Tuning a nanobody against a HicB family antitoxin

The starting design is a nanobody that lies across the strands, loops and a helical stretch of its target, a type II toxin-antitoxin system HicB family antitoxin from Tissierellia.

Target sequence: MFVVYPAIFLKGFDGGYTVNVPDLDGCLTEGKNLYEAFEMAEDAICSYLFEHYIDKIAFPPASDISNIEIKLDEEEKLIFDLSGSFISYVHANVGEFIKRSENKAVKKTLSIPSYLNEIGISKGVNFSQILQDALKNEFNLS

Starting nanobody: QVQLVETGGGLVQPGGSLRLSCTASGFSVSTFTMTWYRQAPGKQRELVAVIGFNGGLTNYTDSVRGRFTISRDNTKNMVYLQMNSLKPEDTAVYYCNVALGKSWGQGTQVTVSS

Computed backbone of the complex, before any changes:
């Protein structure tokens, strides 16, 4: 699951970039240099779209980059250097991000009958793995 | 949730000083360009000061340059505005925000009167 969105890279006077993605309302991040700005933009897009994925909402359509323009008012010119600012496409692998997020461990406090606990301890079972396998089977997940 | 809470305002005589504080939650002030704005009654909100996240470079509007100093404390996740040589024209509600931020706190009132 790959996406591409145009993003606005606004250069700060200290060499960093503020990045916003016009098609993704509220998708805002910063990077201390150009390389980090692209990495942070990819991550911000993934994080934004992960909520759409969880909520089963369609991803917003991407605009054509030619329809996007950087506009800075006089106050914003005190914040950003227009001459160093630019617009670029940013690609993101949302599918890989989803896989990593679904594999993040979460602690659960549960109760089980004492005899099962004692048998499990004596046999050295991995309770967490057994629980994960059982849940995957219950949900018909591979 | 991103939240910004401004404090430190008050009533002060002309020539006096105040230090405003901005407490951020839901993000780190060290990773964003931070700003102070102010809004006087019946006027539009206007930029006052900027501090860059990379290297901490500061900038100010002409009306406050040399009198106000923006700074941040990353360990407390706070941004400050030290205001010296205050004038009646500095009377306003002061707000902090991330650069390009669209969500505003309640602000803190600064009143400079003789």
């Amino acid at each position: 699951m790959f996406v591409v969105y145009p993003a606005i890279f606004l250069k700060g006077f200290d060499g960093g970039y503020t990045v916003n993605v016009p098609d993704l309302d509220g998708c805002l991040t910063e990077g201390k240099n150009l390389y980090e700005a692209f990495e942070m933009a990819e991550d911000a897009i993934c994080s934004y779209l992960f909520e759409h994925y969880i909520d089963k909402i369609a991803f917003p359509p991407a605009s054509d980059i030619s329809n996007i323009e950087i506009k800075l008012d006089e106050e914003e010119k005190l914040i950003f250097d227009l001459s160093g600012s630019f617009i670029s496409y940013v690609h993101a692998n949302v599918g890989e991000f989803i896989k990593r997020s679904e594999n993040k461990a979460v602690k659960k406090t549960l109760s089980i009958p004492s005899y099962l606990n004692e048998i499990g301890i004596s046999k050295g079972v991995n309770f967490s793995q057994i629980l994960q396998d059982a849940l995957k089977n219950e949900f018909n997940l591979s | 949730q991103v939240q910004l809470v401004e404090t430190g305002g008050g009533l002060v005589q002309p020539g006096g000083s105040l230090r405003l504080s901005c407490t951020a939650s839901g993000f780190s002030v060290s990773t964003f360009t931070m700003t102070w704005y102010r809004q006087a009654p019946g006027k539009q909100r206007e930029l006052v000061a900027v501090i860059g996240f990379n290297g901490g470079l500061t900038n100010y509007t002409d009306s406050v340059r040399g009198r106000f100093t923006i700074s941040r404390d990353n360990t407390k996740n706070m941004v400050y505005l030290q205001m010296n040589s205050l004038k009646p024209e500095d009377t306003a509600v002061y707000y902090c925000n991330v650069a390009l931020g669209k969500s505003w706190g309640q602000g803190t009132q600064v009143t400079v009167s003789s």

Numbering is sequential along each chain, not by an antibody scheme. In CDR1, Phe32 and Thr33 meet target Glu30. In CDR2, Phe53, Asn54 and Leu57 cover the region around target Asp14 and Lys32, while Val50, Asn59 and framework Leu47 face the helix carrying target Leu78 and Ile79. In CDR3, Leu100 rests against target Leu28 and Phe80, and Lys102 forms a salt bridge with target Asp25. All structures and binding effects here are computed, so they are plausible estimates rather than measurements. Each design is made from, and compared with, the best so far, called the incumbent.

The first design, T31S+F53I+A99V, is predicted to bind more tightly and becomes the incumbent. Binder Ile53 gives up contact with target Gly16 but gains a backbone hydrogen bond to Asp14. In CDR3, Val99 settles against target Thr18, Ile79 and Phe80, where alanine made little contact. Binder Ser31, like the threonine before it, only grazes target Glu30. No single substitution can be credited.

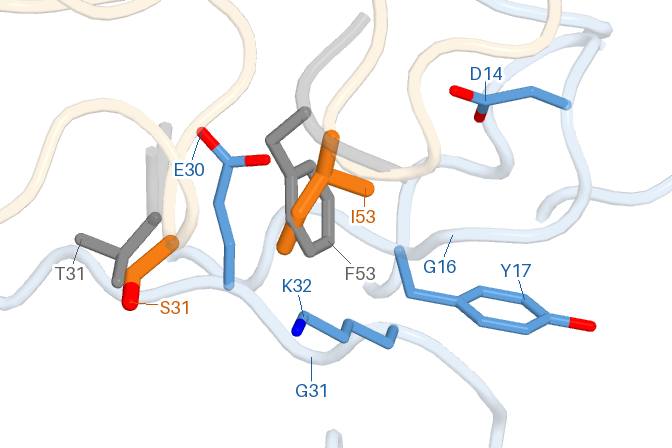
F53I and T31S, with old side chains in gray, new ones in orange and target residues, including Asp14, Glu30 and Lys32, in blue. These views use one predicted model apiece and draw its polar contacts as dashes; some don't hold up in repeat predictions, and the text doesn't count them.

With N54Y, predicted binding is reduced. Asparagine hydrogen bonds to the backbones of target Asp14 and Lys32. Tyrosine covers more surface, but loses the bond to the Asp14 backbone, and binder Ile53 parts from target Gly31 and Lys32. The ring may be too bulky for this polar site.

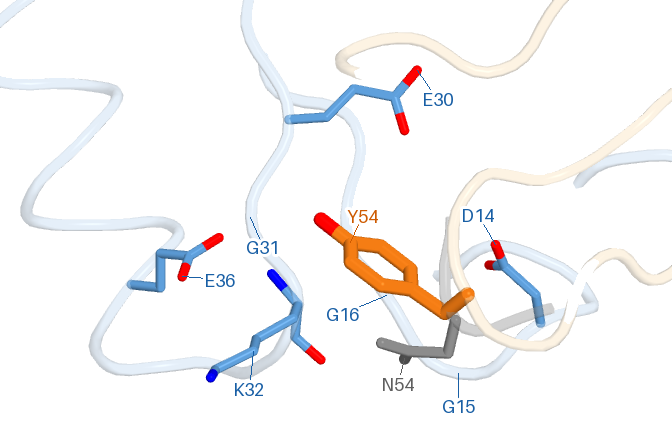
N54Y beside target Asp14, Gly16, Gly31 and Lys32.

V99T is expected to be a weaker binder. Threonine keeps valine's contacts with target Ile79 and Phe80 but not with Thr18. The side chains are similar in shape, so the likely cost is a hydroxyl placed against a hydrophobic surface.

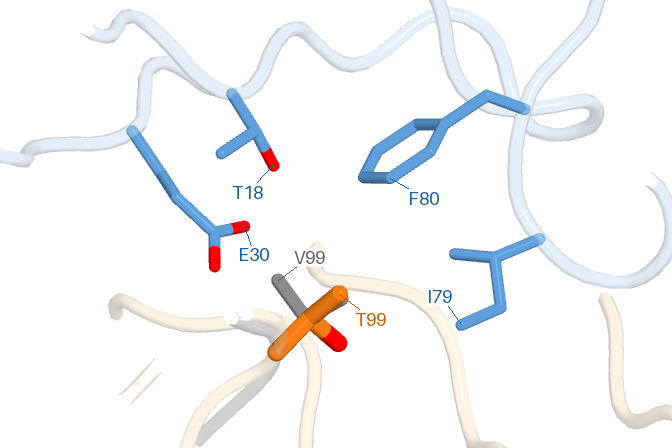
V99T with target Thr18, Ile79 and Phe80.

Under I53Y+L100I+K102Q, the modelled interface deteriorates. Binder Tyr53 adds hydrogen bonds to the backbones of target Gly31 and Lys32, but Ile100 trades target Phe80 for Thr29, and neutral Gln102 cannot keep the salt bridge to target Asp25. The CDR3 losses may outweigh the new bonds, though the effects cannot be separated.

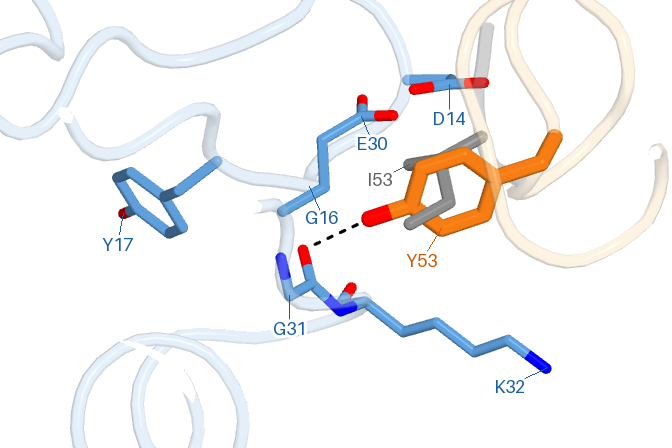
I53Y with target Asp14, Glu30, Gly31 and Lys32.

V50L leaves predicted binding essentially unchanged, so valine stays. Either side chain reaches target Ile79. Binder Leu47 and Asn59 lose their contacts with target Leu78, apparently at little cost.

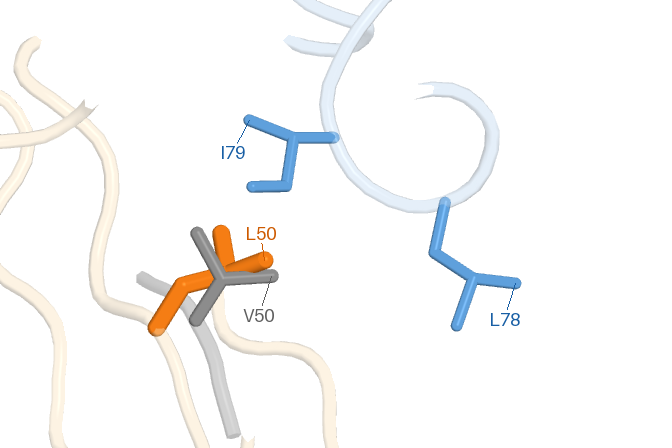
V50L next to target Leu78 and Ile79.

N54D is predicted to bind more weakly. The hydrogen bonds to target Asp14 and Lys32 disappear, leaving only a glancing contact with Asp14. Aspartate has asparagine's shape, but it lacks the amide that donates hydrogen bonds, and its charge probably repels that acidic target residue.

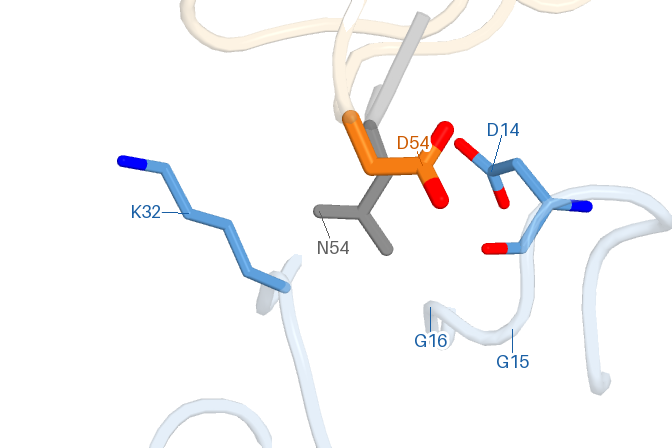
N54D near target Asp14, Gly15, Gly16 and Lys32.

For S30W+V50F+N54H, predicted binding is sharply reduced. Binder Phe50 touches target Leu78 as well as Ile79, but neither Trp30 nor His54 finds a lasting partner, and the asparagine's hydrogen bonds are gone. That loss probably contributes, given the earlier results at position 54, though the other substitutions may share the blame.

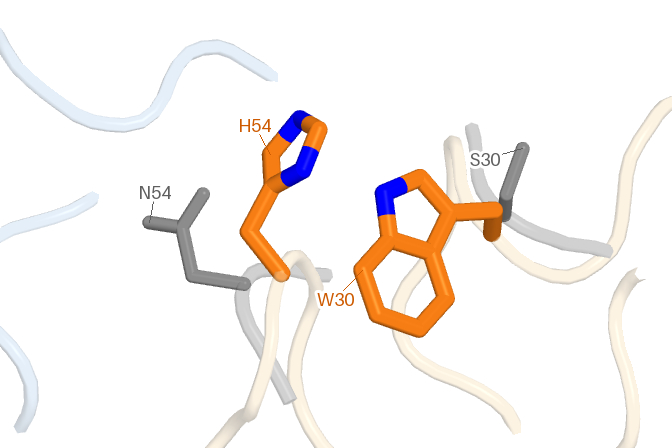
N54H and S30W, with the old binder laid onto the new pose and no target residue close enough to draw.

G52K is expected to be a much weaker binder. Glycine only brushes target Asp14, and with lysine the nanobody cannot be placed reliably on the target, so there are no new contacts to interpret. A long, charged side chain may be hard to accommodate here.

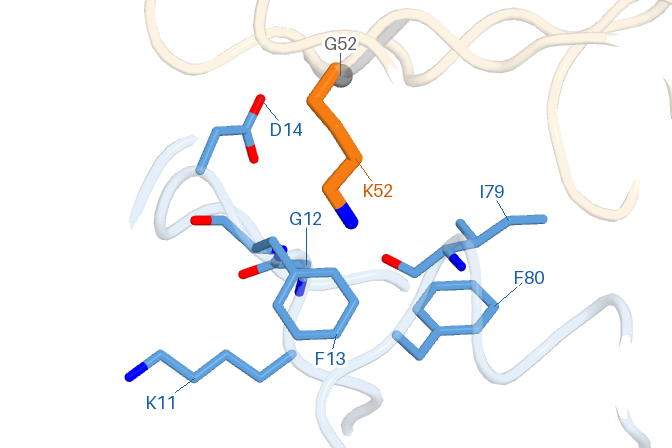
G52K laid onto the earlier design's pose, near target Gly12, Phe13, Asp14 and Ile79.

With N54E, the design is predicted to bind more weakly. Glutamate forms a salt bridge with target Lys32, but the asparagine's hydrogen bonds vanish, as does the backbone bond from binder Ile53 to target Asp14. A favorable charge pair seems unable to replace that network.

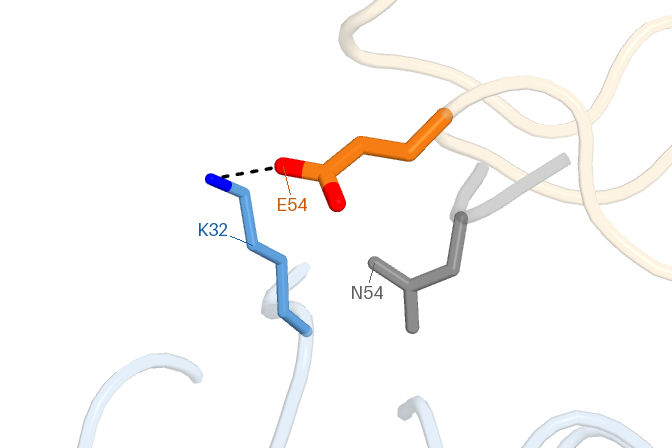
N54E and target Lys32, with the old binder laid onto the new pose.

G55N improves predicted binding and joins the incumbent. The glycine lies at the fringe of target Asp14, and the asparagine makes no consistent target contact. Elsewhere, binder Phe32 reaches target Thr29 and binder Val50 reaches target Phe13, although binder Glu46 approaches the like-charged target Glu75. An effect on the shape of CDR2 is possible, but the residue's own contacts do not explain the gain.

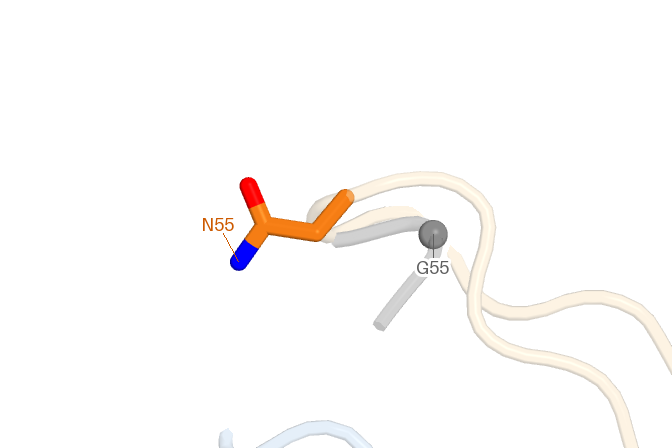
G55N, with no target residue close enough to draw.

With G52W, the modelled interface improves, and this substitution is also carried forward. Where glycine offers almost nothing, tryptophan lies against target Gly12, Phe13, Asp14 and Ile79 and hydrogen bonds to the Ile79 backbone. Binder Asn54 gains a further bond to target Asp14, and binder Glu46 no longer sits near target Glu75. Set beside the lysine result, this suggests that the space between the target's loop and helix suits a broad, uncharged ring.

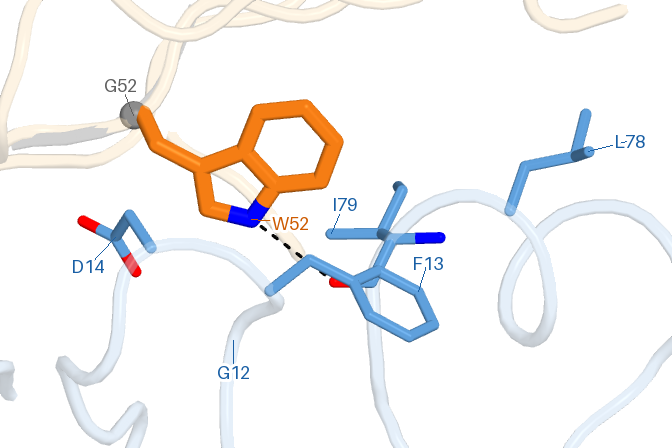
G52W among target Gly12, Phe13, Asp14, Leu78 and Ile79.

F32T+L100V+G101Y is predicted to bind more weakly. Binder Thr32 loses most of the ring's contact with target Thr29 and Glu30. The shorter Val100 meets target Thr18 instead of Leu28, Glu76 and Phe80, and binder Tyr101 adds no stable contact. Reduced coverage of the target is a plausible cause, though no substitution is isolated.

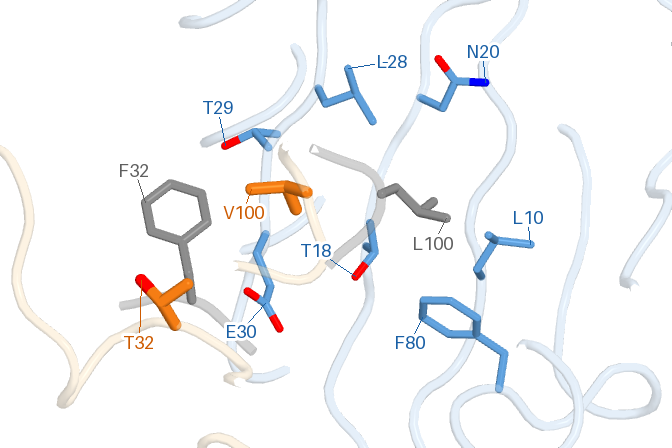
L100V and F32T with target Thr18, Leu28, Thr29, Glu30 and Phe80.

I53E reduces predicted binding. Glutamate still touches target Lys32, but it loses isoleucine's backbone hydrogen bond and sits close to target Asp14, Glu30 and Glu36. Repulsion from this acidic cluster is the likely reason.

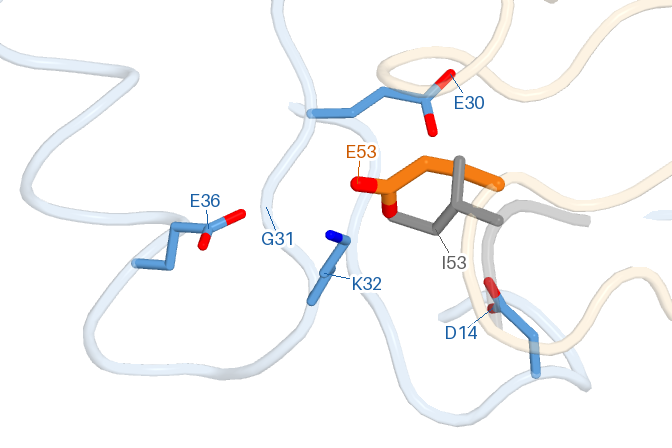
I53E with target Asp14, Glu30, Lys32 and Glu36.

I53V+V99P+G101F is expected to bind about as well as the incumbent, which stays. Binder Val53 preserves isoleucine's contacts, and Pro99 keeps a nonpolar surface against target Ile79 and Phe80 while leaving Thr18. Binder Phe101 gains contact with target Leu28 as binder Leu100 loses target Glu76 and Phe80, so gains and losses may cancel.

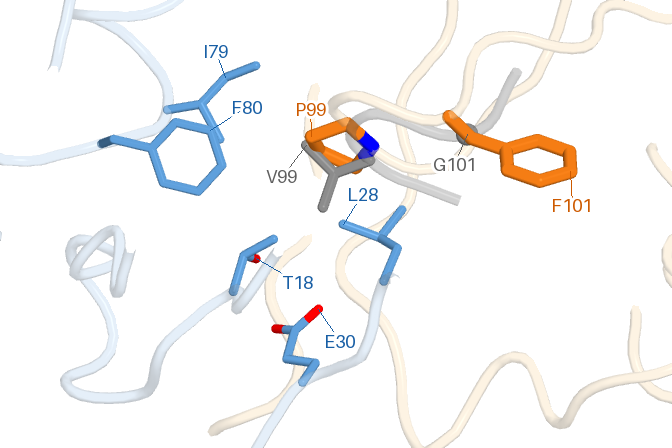
V99P and G101F with target Thr18, Leu28, Ile79 and Phe80.

With T33H, the modelled interface deteriorates. Histidine retains threonine's hydrogen bonding to target Glu30 and also leans against it. However, binder Val99 loses target Thr18 and binder Leu100 loses target Phe80, suggesting that the larger side chain disturbs the fit of CDR3.

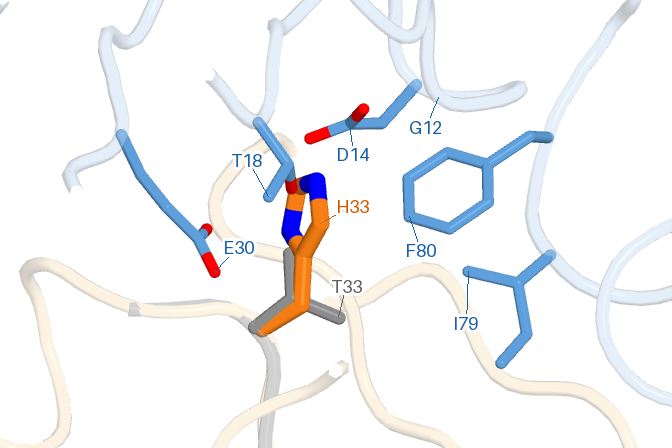
T33H near target Thr18, Glu30, Ile79 and Phe80.

N54Y, now made alongside binder Trp52 and Asn55, is again predicted to bind more weakly. Tyrosine spreads over target Gly16, Gly31 and Lys32 but sacrifices part of the hydrogen bonding to Asp14, and binder Ile53 and Leu57 lose contacts too. Added surface appears to be worth less here than well-placed polar groups.

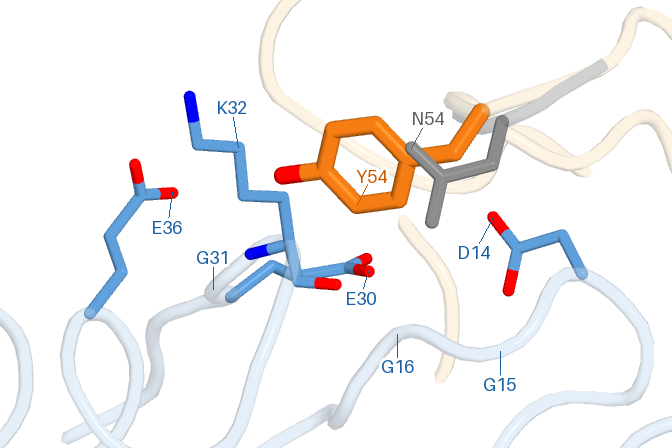
N54Y with target Asp14, Gly16, Gly31 and Lys32.

After S31D, predicted binding is about the same, and serine is retained. Both side chains merely skim target Glu30, presumably too loosely for the added charge to matter.

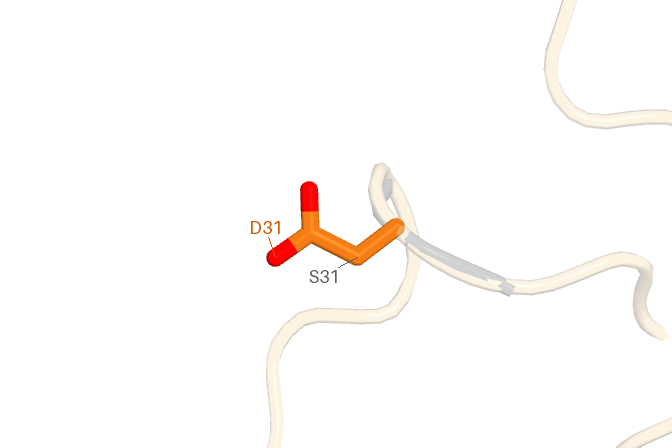
S31D, with no target residue near enough to be shown.

S31R+F32Q+T35G leaves predicted binding roughly level and is not adopted. Binder Arg31 gains a salt bridge with target Glu36, while Gln32 gives up most of the contact with target Thr29 and Glu30, and Gly35 loses a faint touch on target Ile79. Binder Leu47 and Val99 also shed some contact. The salt bridge may offset these losses, but it is not tested alone.

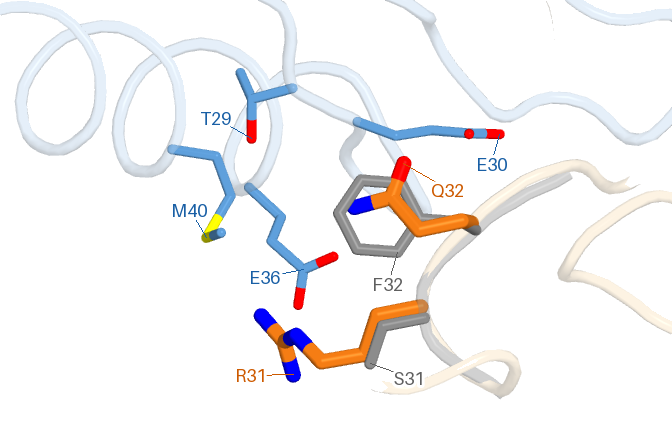
S31R and F32Q with target Thr29, Glu30, Glu36 and Met40.

The best design overall carries T31S+G52W+F53I+G55N+A99V. It is predicted to bind far more tightly than the starting nanobody, and its interface is modelled with confidence.

Final nanobody: QVQLVETGGGLVQPGGSLRLSCTASGFSVSSFTMTWYRQAPGKQRELVAVIWINNGLTNYTDSVRGRFTISRDNTKNMVYLQMNSLKPEDTAVYYCNVVLGKSWGQGTQVTVSS

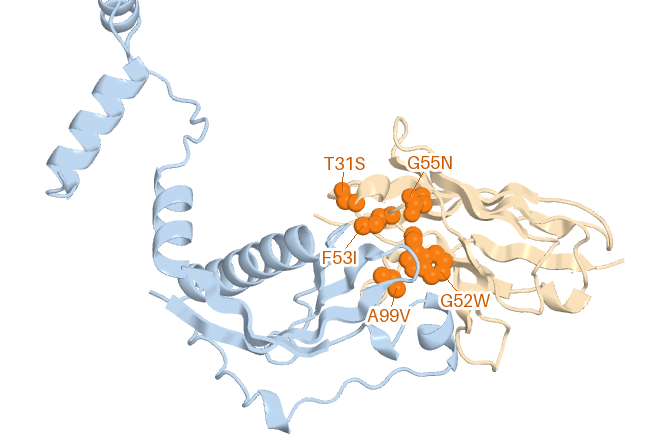
The whole final complex, with the target in pale blue, the binder in pale orange and side chains that differ from the start as orange spheres.

Against this target, the predictions favor a CDR2 with tryptophan at position 52, spanning target Phe13 and Ile79, and asparagine at 54, hydrogen bonding to target Asp14 and Lys32. Between them, a branched hydrophobic residue such as isoleucine appears to suit position 53, and asparagine at 55 seems to help indirectly. They also favor nonpolar side chains at binder positions 47, 50, 99 and 100 over the patch formed by target Leu28, Leu78, Ile79 and Phe80, and a compact threonine at 33 facing target Glu30. Binder Phe32 and the salt bridge from Lys102 to target Asp25 look worth keeping, although both are changed only in combinations, while position 31 is tolerant. The predictions argue against lysine at 52, negative charge at 53 or 54, a bulky ring at 33 or 54, and a polar group at 99.